Mutations in a nanobody designed against a CarD-like domain

A phenylalanine in a proline-rich loop was the most distinctive residue of the site, a large aromatic ring beside a stretch of β-strands. It belonged to the target, a CarD-like/TRCF RNAP-interacting domain-containing protein from Eubacteriales. Nothing was tested at the bench, so all structures and binding effects here are a model's predictions.

Target sequence: MFSIGSLIVYSGTGVCRVEAVGPPPFDPGSKVEYYTLIPLQSTGTIYVPVDTKVFMRPILSREAAQELIRRIPEIQQAQLEHLDYRMLAQRYRSFLDSHSCEDLVQLIKTAYTKSRANTRSGKKPSKVDQDFQKRAEFLLHDELSAALDIPFDEVGDYITQQVEQMKQTG

Starting nanobody (VHH): QLQLVESGGGLVQAGGSLRLSCTASGSAANMGWFRQGPGKEREFVAVINLKNGNAYYVDSVKGRFTISRDNAKNTLYLQMNSLKSEDTAVYYCAALIDGPAIYVYWGKGTRVTVSS

Computed backbone of the complex, before any changes:
């Protein structure tokens, strides 16, 4: 299905390049064909059966990535203020498991807003909010970096700059 | 999460021996060694199943290399005998995590140079 050289989102790992298709090198007699996936932000390698049921999709096009960024101000935070940590984590996980960049943005905005509210009230940001925000930011920046051909480390500032420019023209 | 640190690389004459070590900070079902020679792609060398001890080797090293584990030290070894110039490479310790896919995590590598 996916061609060698293409960039795909592989489940919760993030963006991977399809390096090869065929038997894995440690079992060259395998009757099962595998994608060899190289994550962009790590040194690991993933061998996944080509008929896997695990989520895979192409990365966003450049145009779709630009449209997503344009819509960021319109994406509403979720209202999760009264959940205990287990229920909150379950709700955050559902955002990650959708494998949707819009849901990643929603998670980020929700966690950020909750952390700011805690700080303004003299409390520490919660661990759950911080951990899920970091995870969602990684996945979003990984995909946008690839789609827009922007260094991974610069994606956050790029998004901020684009959103601020839109406020000025509004 | 899983940290792998290789050691034992160096310069050795053809026909000589070298023993590579890898310490792991976590657990895996299988561990192994890969290598990358000059101008070549990373290639599989050996893997060992950590429960039953079964090992598998690429044909080019069979009979010359032995993969083993010291459970007391949580250390993986690659004993390399009868070294040849074509064994010159950066050797990477690898942890293979089984599941819906096989995840391979790498150490930073240790350089082995075989001089003639």
């Amino acid at each position: 299905m996916f061609s060698i050289g293409s960039l795909i989102v592989y489940s919760g790992t993030g963006v991977c390049r399809v390096e090869a298709v065929g038997p894995p090198p440690f079992d060259p007699g395998s009757k099962v064909e595998y994608y060899t996936l190289i994550p962009l932000q790590s040194t690991g390698t993933i061998y996944v059966p080509v008929d896997t049921k695990v989520f895979m999709r192409p990365i966003l096009s450049r145009e779709a990535a630009q449209e997503l960024i344009r819509r960021i101000p319109e994406i509403q935070q979720a209202q999760l203020e009264h959940l205990d940590y287990r229920m909150l984590a379950q709700r955050y996980r559902s955002f990650l498991d959708s494998h949707s960049c819009e849901d990643l943005v929603q998670l980020i905005k929700t966690a950020y807003t909750k952390s700011r509210a805690n700080t303004r009230s003299g409390k520490k940001p919660s661990k759950v909010d911080q951990d899920f925000q970091k995870r969602a930011e990684f996945l979003l920046h990984d995909e946008l970096s690839a789609a827009l051909d922007i260094p991974f480390d610069e994606v956050g500032d790029y998004i901020t700059q684009q959103v601020e420019q839109m406020k000025q023209t509004g | 999460q899983l940290q792998l640190v290789e050691s034992g690389g160096g310069l050795v004459q053809a026909g000589g021996s070298l023993r590579l070590s890898c310490t792991a900070s976590g657990s895996a079902a299988n561990m192994g060694w890969f290598r990358q020679g000059p101008g070549k792609e990373r290639e599989f060398v050996a893997v060992i199943n950590l429960k039953n001890g079964n090992a598998y080797y690429v044909d080019s090293v069979k009979g010359r290399f032995t993969i083993s584990r010291d459970n007391a030290k949580n250390t993986l070894y690659l004993q390399m005998n009868s070294l040849k110039s074509e064994d010159t490479a950066v050797y990477y310790c690898a942890a293979l995590i089984d599941g819906p896919a096989i995840y391979v995590y790498w150490g930073k590598g240790t350089r082995v140079t075989v001089s003639s």

Residues are numbered sequentially along each chain, not by an antibody scheme. In the starting complex, the binder's CDR3 ran alongside a target strand, with backbone hydrogen bonds from binder Ile102 to target Tyr47 and from binder Val104 to target Thr45. The loop phenylalanine, target Phe26, lay among binder Phe44, Tyr56, Leu96 and Ile102. Each variant was made from the current lead, initially the starting design, and compared with it.

1. With p.Ile102Leu in CDR3, predicted binding was much weaker. Isoleucine had rested against target Phe26 while its backbone bonded to target Tyr47, but the leucine variant could not be placed reliably on the target. Since the two side chains are equal in size and similarly hydrophobic, shape or isoleucine's greater preference for strand conformations probably made the difference. Ile102 was kept.

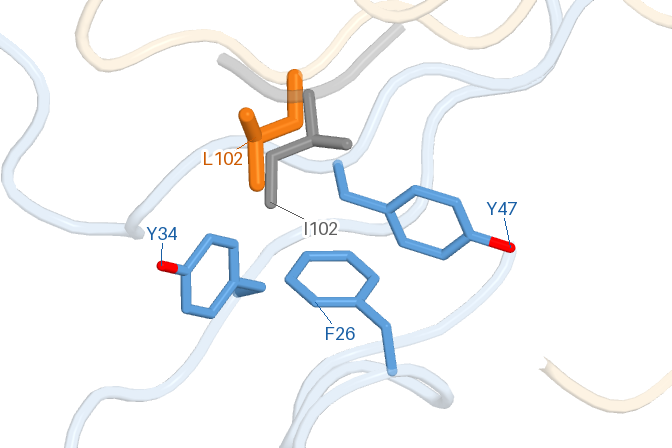
Close-up of p.Ile102Leu, with the old side chain in gray, the new one in orange, and target Phe26, Tyr34 and Tyr47 in blue. Each close-up shows one of several predicted models, with close polar atoms joined by dashes; a bond that most other predictions lack is treated as absent in the text.

2. The neighbouring mutation, p.Ala101Met, was predicted to be very damaging. Alanine's methyl group had met target Val48, whereas methionine gave no trustworthy complex. A long side chain may have been hard to accommodate so close to the paired backbones, and the current lead stood.

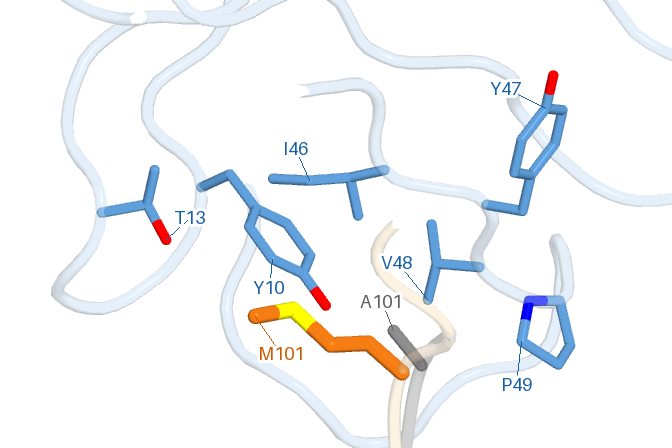
The p.Ala101Met mutation beside target Tyr10, Thr13 and Ile46 through Pro49.

3. Further along CDR3, p.Val104Glu made the modelled interaction far weaker. Besides its backbone hydrogen bond, valine had made close contact with target Thr45 and Tyr47. The glutamate variant had no dependable binding geometry, plausibly because a carboxylate is costly to strip of water against a threonine and an aromatic ring. It was not carried forward.

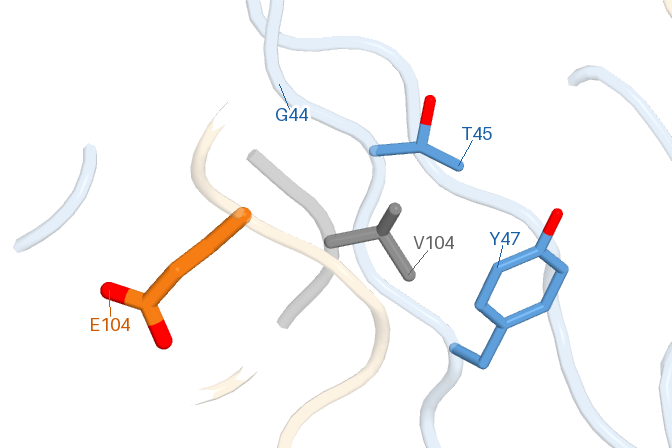
The p.Val104Glu variant laid onto the earlier design's pose, with target Gly44, Thr45 and Tyr47.

4. The p.Ile102Val variant was predicted to bind more weakly and was dropped. Valine preserved both the contact with target Phe26 and the backbone bond to target Tyr47. Elsewhere, binder Phe34 gained a contact with target Pro25, while binder Tyr56 lost its contact with target Pro28. Branching at the β-carbon may have sustained the strand pairing, with the missing methyl group leaving a less complete fit.

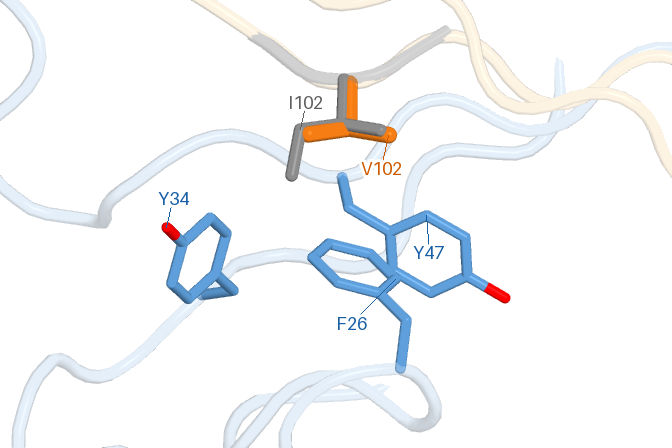
The p.Ile102Val mutation with target Phe26, Tyr34 and Tyr47.

5. Predicted binding was weaker with p.Pro100Ile, also in CDR3. Proline had only grazed target Pro49 and Val54, and the variant's position on the target was uncertain. Such light contacts did little to explain the loss, although a bulky, branched residue might have disturbed the loop. Proline stayed.

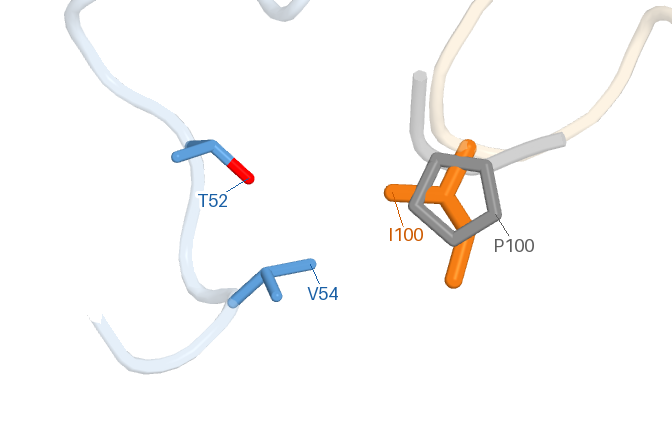
The p.Pro100Ile mutation near target Thr52 and Val54.

6. At the far edge of CDR2, p.Tyr56Phe was predicted to be advantageous, and this variant became the current lead. The ring lay against target Phe26 and Pro28 both before and after. Only the hydroxyl had been removed, which suggested that this nonpolar part of the target loop was better matched by a plain hydrocarbon ring.

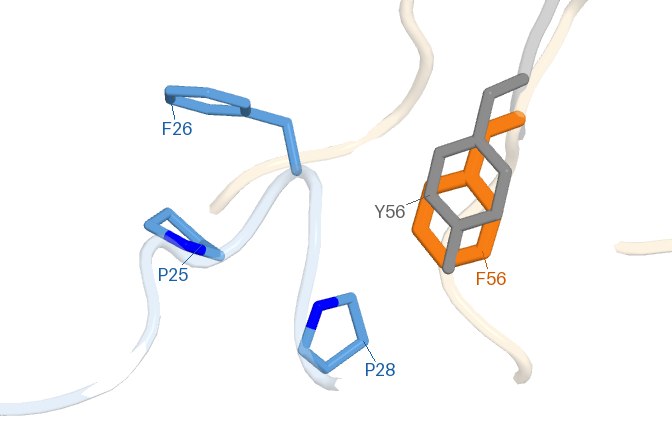
The p.Tyr56Phe mutation with target Pro25, Phe26 and Pro28.

7. The modelled interaction became much weaker with p.Val104Ala. Alanine retained the backbone bond to target Thr45 but lost valine's packing against that residue and target Tyr47, so the hydrogen bond alone was apparently insufficient. A close approach of like charges, binder Glu41 and target Glu19, also disappeared, but any relief did not offset the loss. Valine was retained.

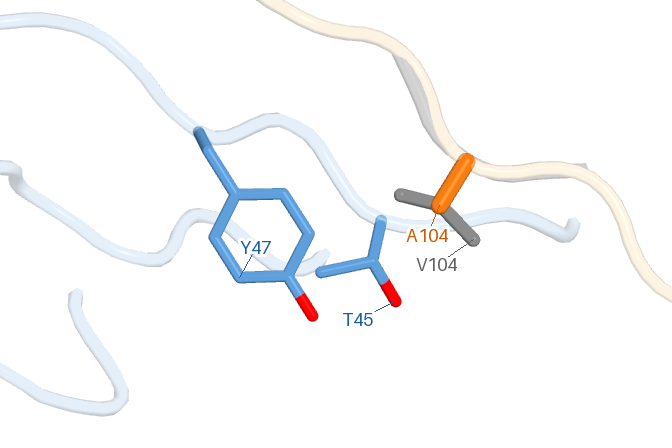
The p.Val104Ala mutation beside target Thr45 and Tyr47.

8. At the same position, p.Val104Tyr was predicted to be severely damaging and was set aside. Valine's fit against target Thr45 and Tyr47 gave way to a complex that could not be modelled with confidence. Taken with glutamate and alanine, tyrosine pointed to a space suited to a compact, β-branched, nonpolar side chain.

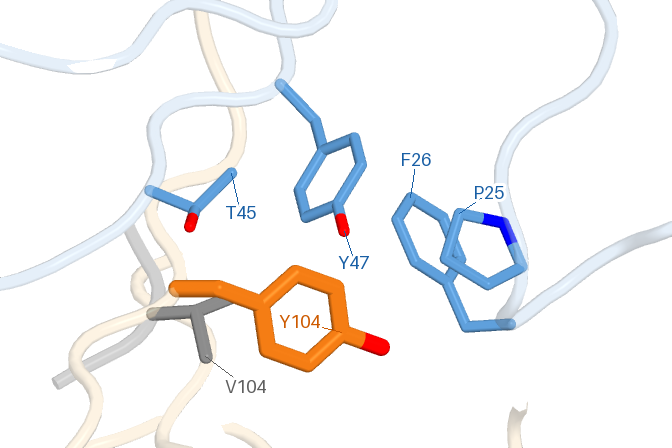
The p.Val104Tyr mutation with target Pro25, Phe26, Thr45 and Tyr47.

9. The p.Pro100Ala mutation was predicted to be tolerated, with binding essentially unchanged. Alanine brushed target Pro49 and Val54 as lightly as proline had. The proline ring therefore seemed dispensable, and isoleucine's earlier cost more likely came from bulk or branching. With no gain, the current lead kept Pro100.

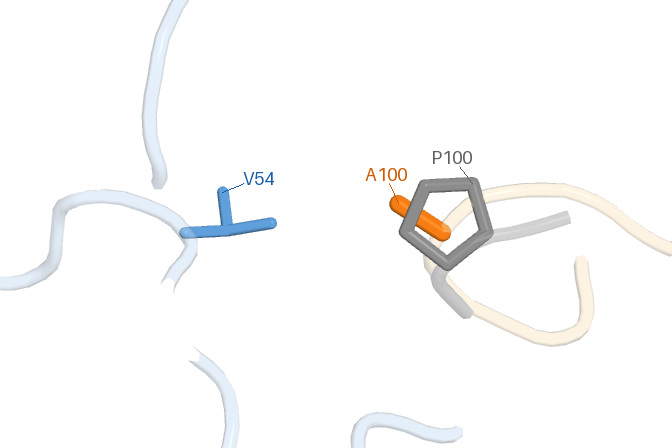
The p.Pro100Ala mutation near target Val54.

10. In CDR1, p.Asn30Arg made predicted binding much stronger. Asparagine had made no persistent contact with the target, whereas arginine reached target Phe26. Arginine can lay its aliphatic stem or its flat, positively charged guanidinium group against an aromatic ring, and either could have contributed. The mutation joined Phe56 in the current lead.

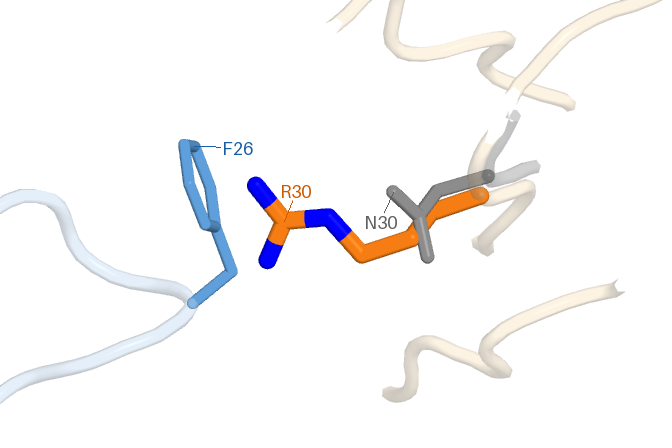
The p.Asn30Arg mutation with target Phe26.

11. A variant carrying p.Ala101Leu was predicted to bind more weakly. Where alanine had touched only target Val48, leucine also reached target Tyr10 and Ile46, and binder Tyr103 picked up target Gly44. The added contacts did not account for the result; as with methionine, the larger side chain may have crowded the strand pairing. Alanine remained.

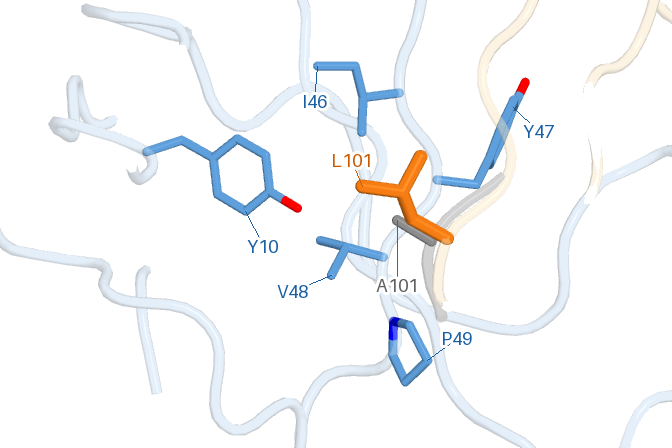
The p.Ala101Leu mutation beside target Tyr10 and Ile46 through Pro49.

12. When p.Ile102Leu was made again, now alongside binder Arg30 and Phe56, the modelled interaction got far weaker. In this background isoleucine contacted target Tyr34 as well as Phe26 and still bonded to the backbone of target Tyr47. Leucine once more yielded no reliable placement and was discarded. The gains elsewhere had apparently not relaxed the shape requirement here.

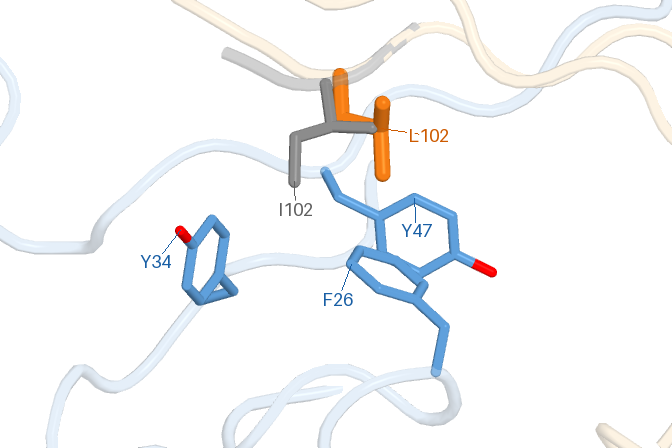
The p.Ile102Leu mutation with target Phe26, Tyr34 and Tyr47.

13. Between the two backbone-paired residues of CDR3, p.Tyr103Met weakened predicted binding. Both side chains leaned on target Ile46, so the contacts alone gave no explanation. A broad, rigid ring may have covered that isoleucine better than a flexible chain could, and Tyr103 was kept.

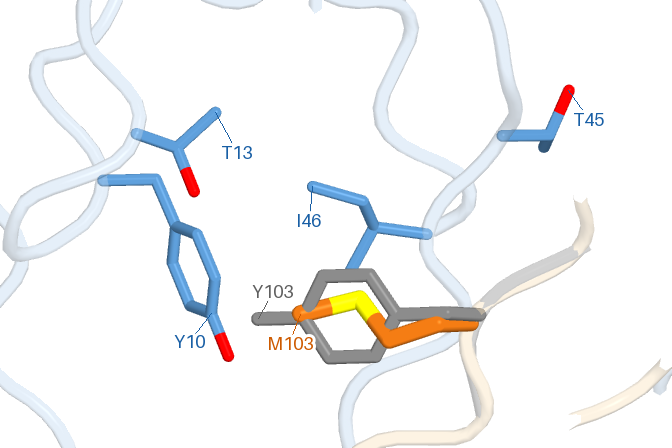
The p.Tyr103Met mutation with target Tyr10, Thr13, Thr45 and Ile46.

14. Back in CDR1, the p.Arg30Trp variant was predicted to bind far more weakly. Tryptophan lost arginine's contact with target Phe26 and found no lasting replacement. Binder Phe56 also parted from target Phe26 and Pro28, and binder Ile102 from target Tyr34. These wider losses suggested that the rigid indole had upset the seating of the target loop. The current lead kept arginine.

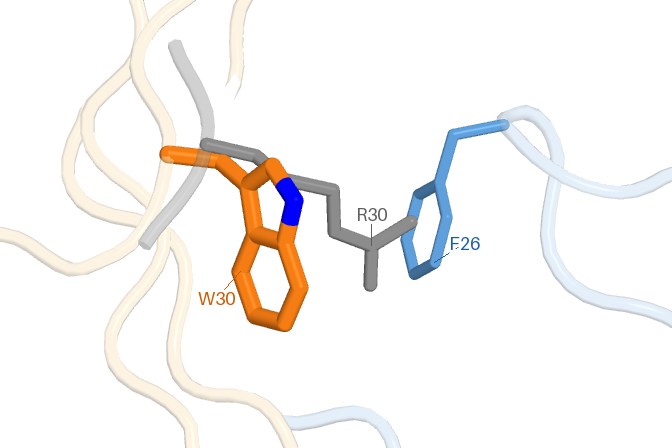
The p.Arg30Trp mutation with target Phe26.

15. With p.Ala29Thr, one residue earlier in CDR1, the nanobody was predicted to bind more tightly, and the mutation was carried forward. Neither alanine nor threonine consistently touched the target, so contacts did not explain the gain. An effect on the conformation of CDR1, and thus on binder Arg30, was possible but remained conjecture.

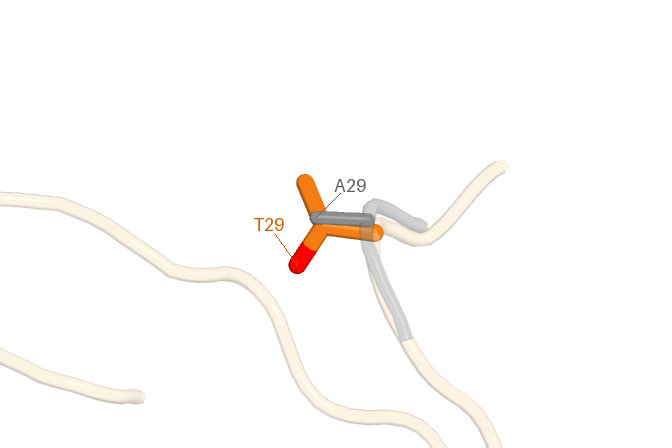
The p.Ala29Thr mutation, with no target residue close enough to be drawn.

The best design overall was p.Ala29Thr/p.Asn30Arg/p.Tyr56Phe. It was predicted to bind far more tightly than the starting nanobody, and its interface was modelled with confidence.

Final sequence: QLQLVESGGGLVQAGGSLRLSCTASGSATRMGWFRQGPGKEREFVAVINLKNGNAFYVDSVKGRFTISRDNAKNTLYLQMNSLKSEDTAVYYCAALIDGPAIYVYWGKGTRVTVSS

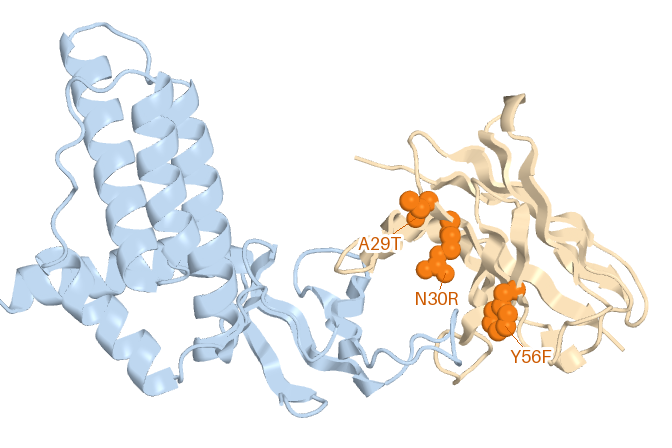
The whole final complex, with the target in pale blue, the binder in pale orange and the side chains that differ from the start as orange spheres.

The predictions favored a binder that enclosed the target's Phe26 loop while pairing with the nearby strand. Binder Arg30, Phe44, Phe56, Leu96 and Ile102 surrounded target Phe26, with binder Phe34 and Phe44 against target Pro25 and binder Phe56 against target Pro28. On the binder, long, flexible arginine was preferred to asparagine or tryptophan at position 30, a ring without a hydroxyl at 56, and threonine to alanine at 29, outside the contact surface.

Along the strand, the predictions favored a small alanine at binder position 101, an aromatic tyrosine at 103, and nonpolar, β-branched residues of particular sizes at the backbone-paired positions: isoleucine at 102 and valine at 104. Binder Trp106 added hydrogen bonds to target Thr43 and Thr45, although, like binder Phe34, Phe44 and Leu96, it was never varied. The binder changes to avoid, on these predictions, were added bulk at 100 or 101, leucine or the shorter valine at 102, methionine at 103, a tiny, acidic or large aromatic residue at 104, and tryptophan at 30.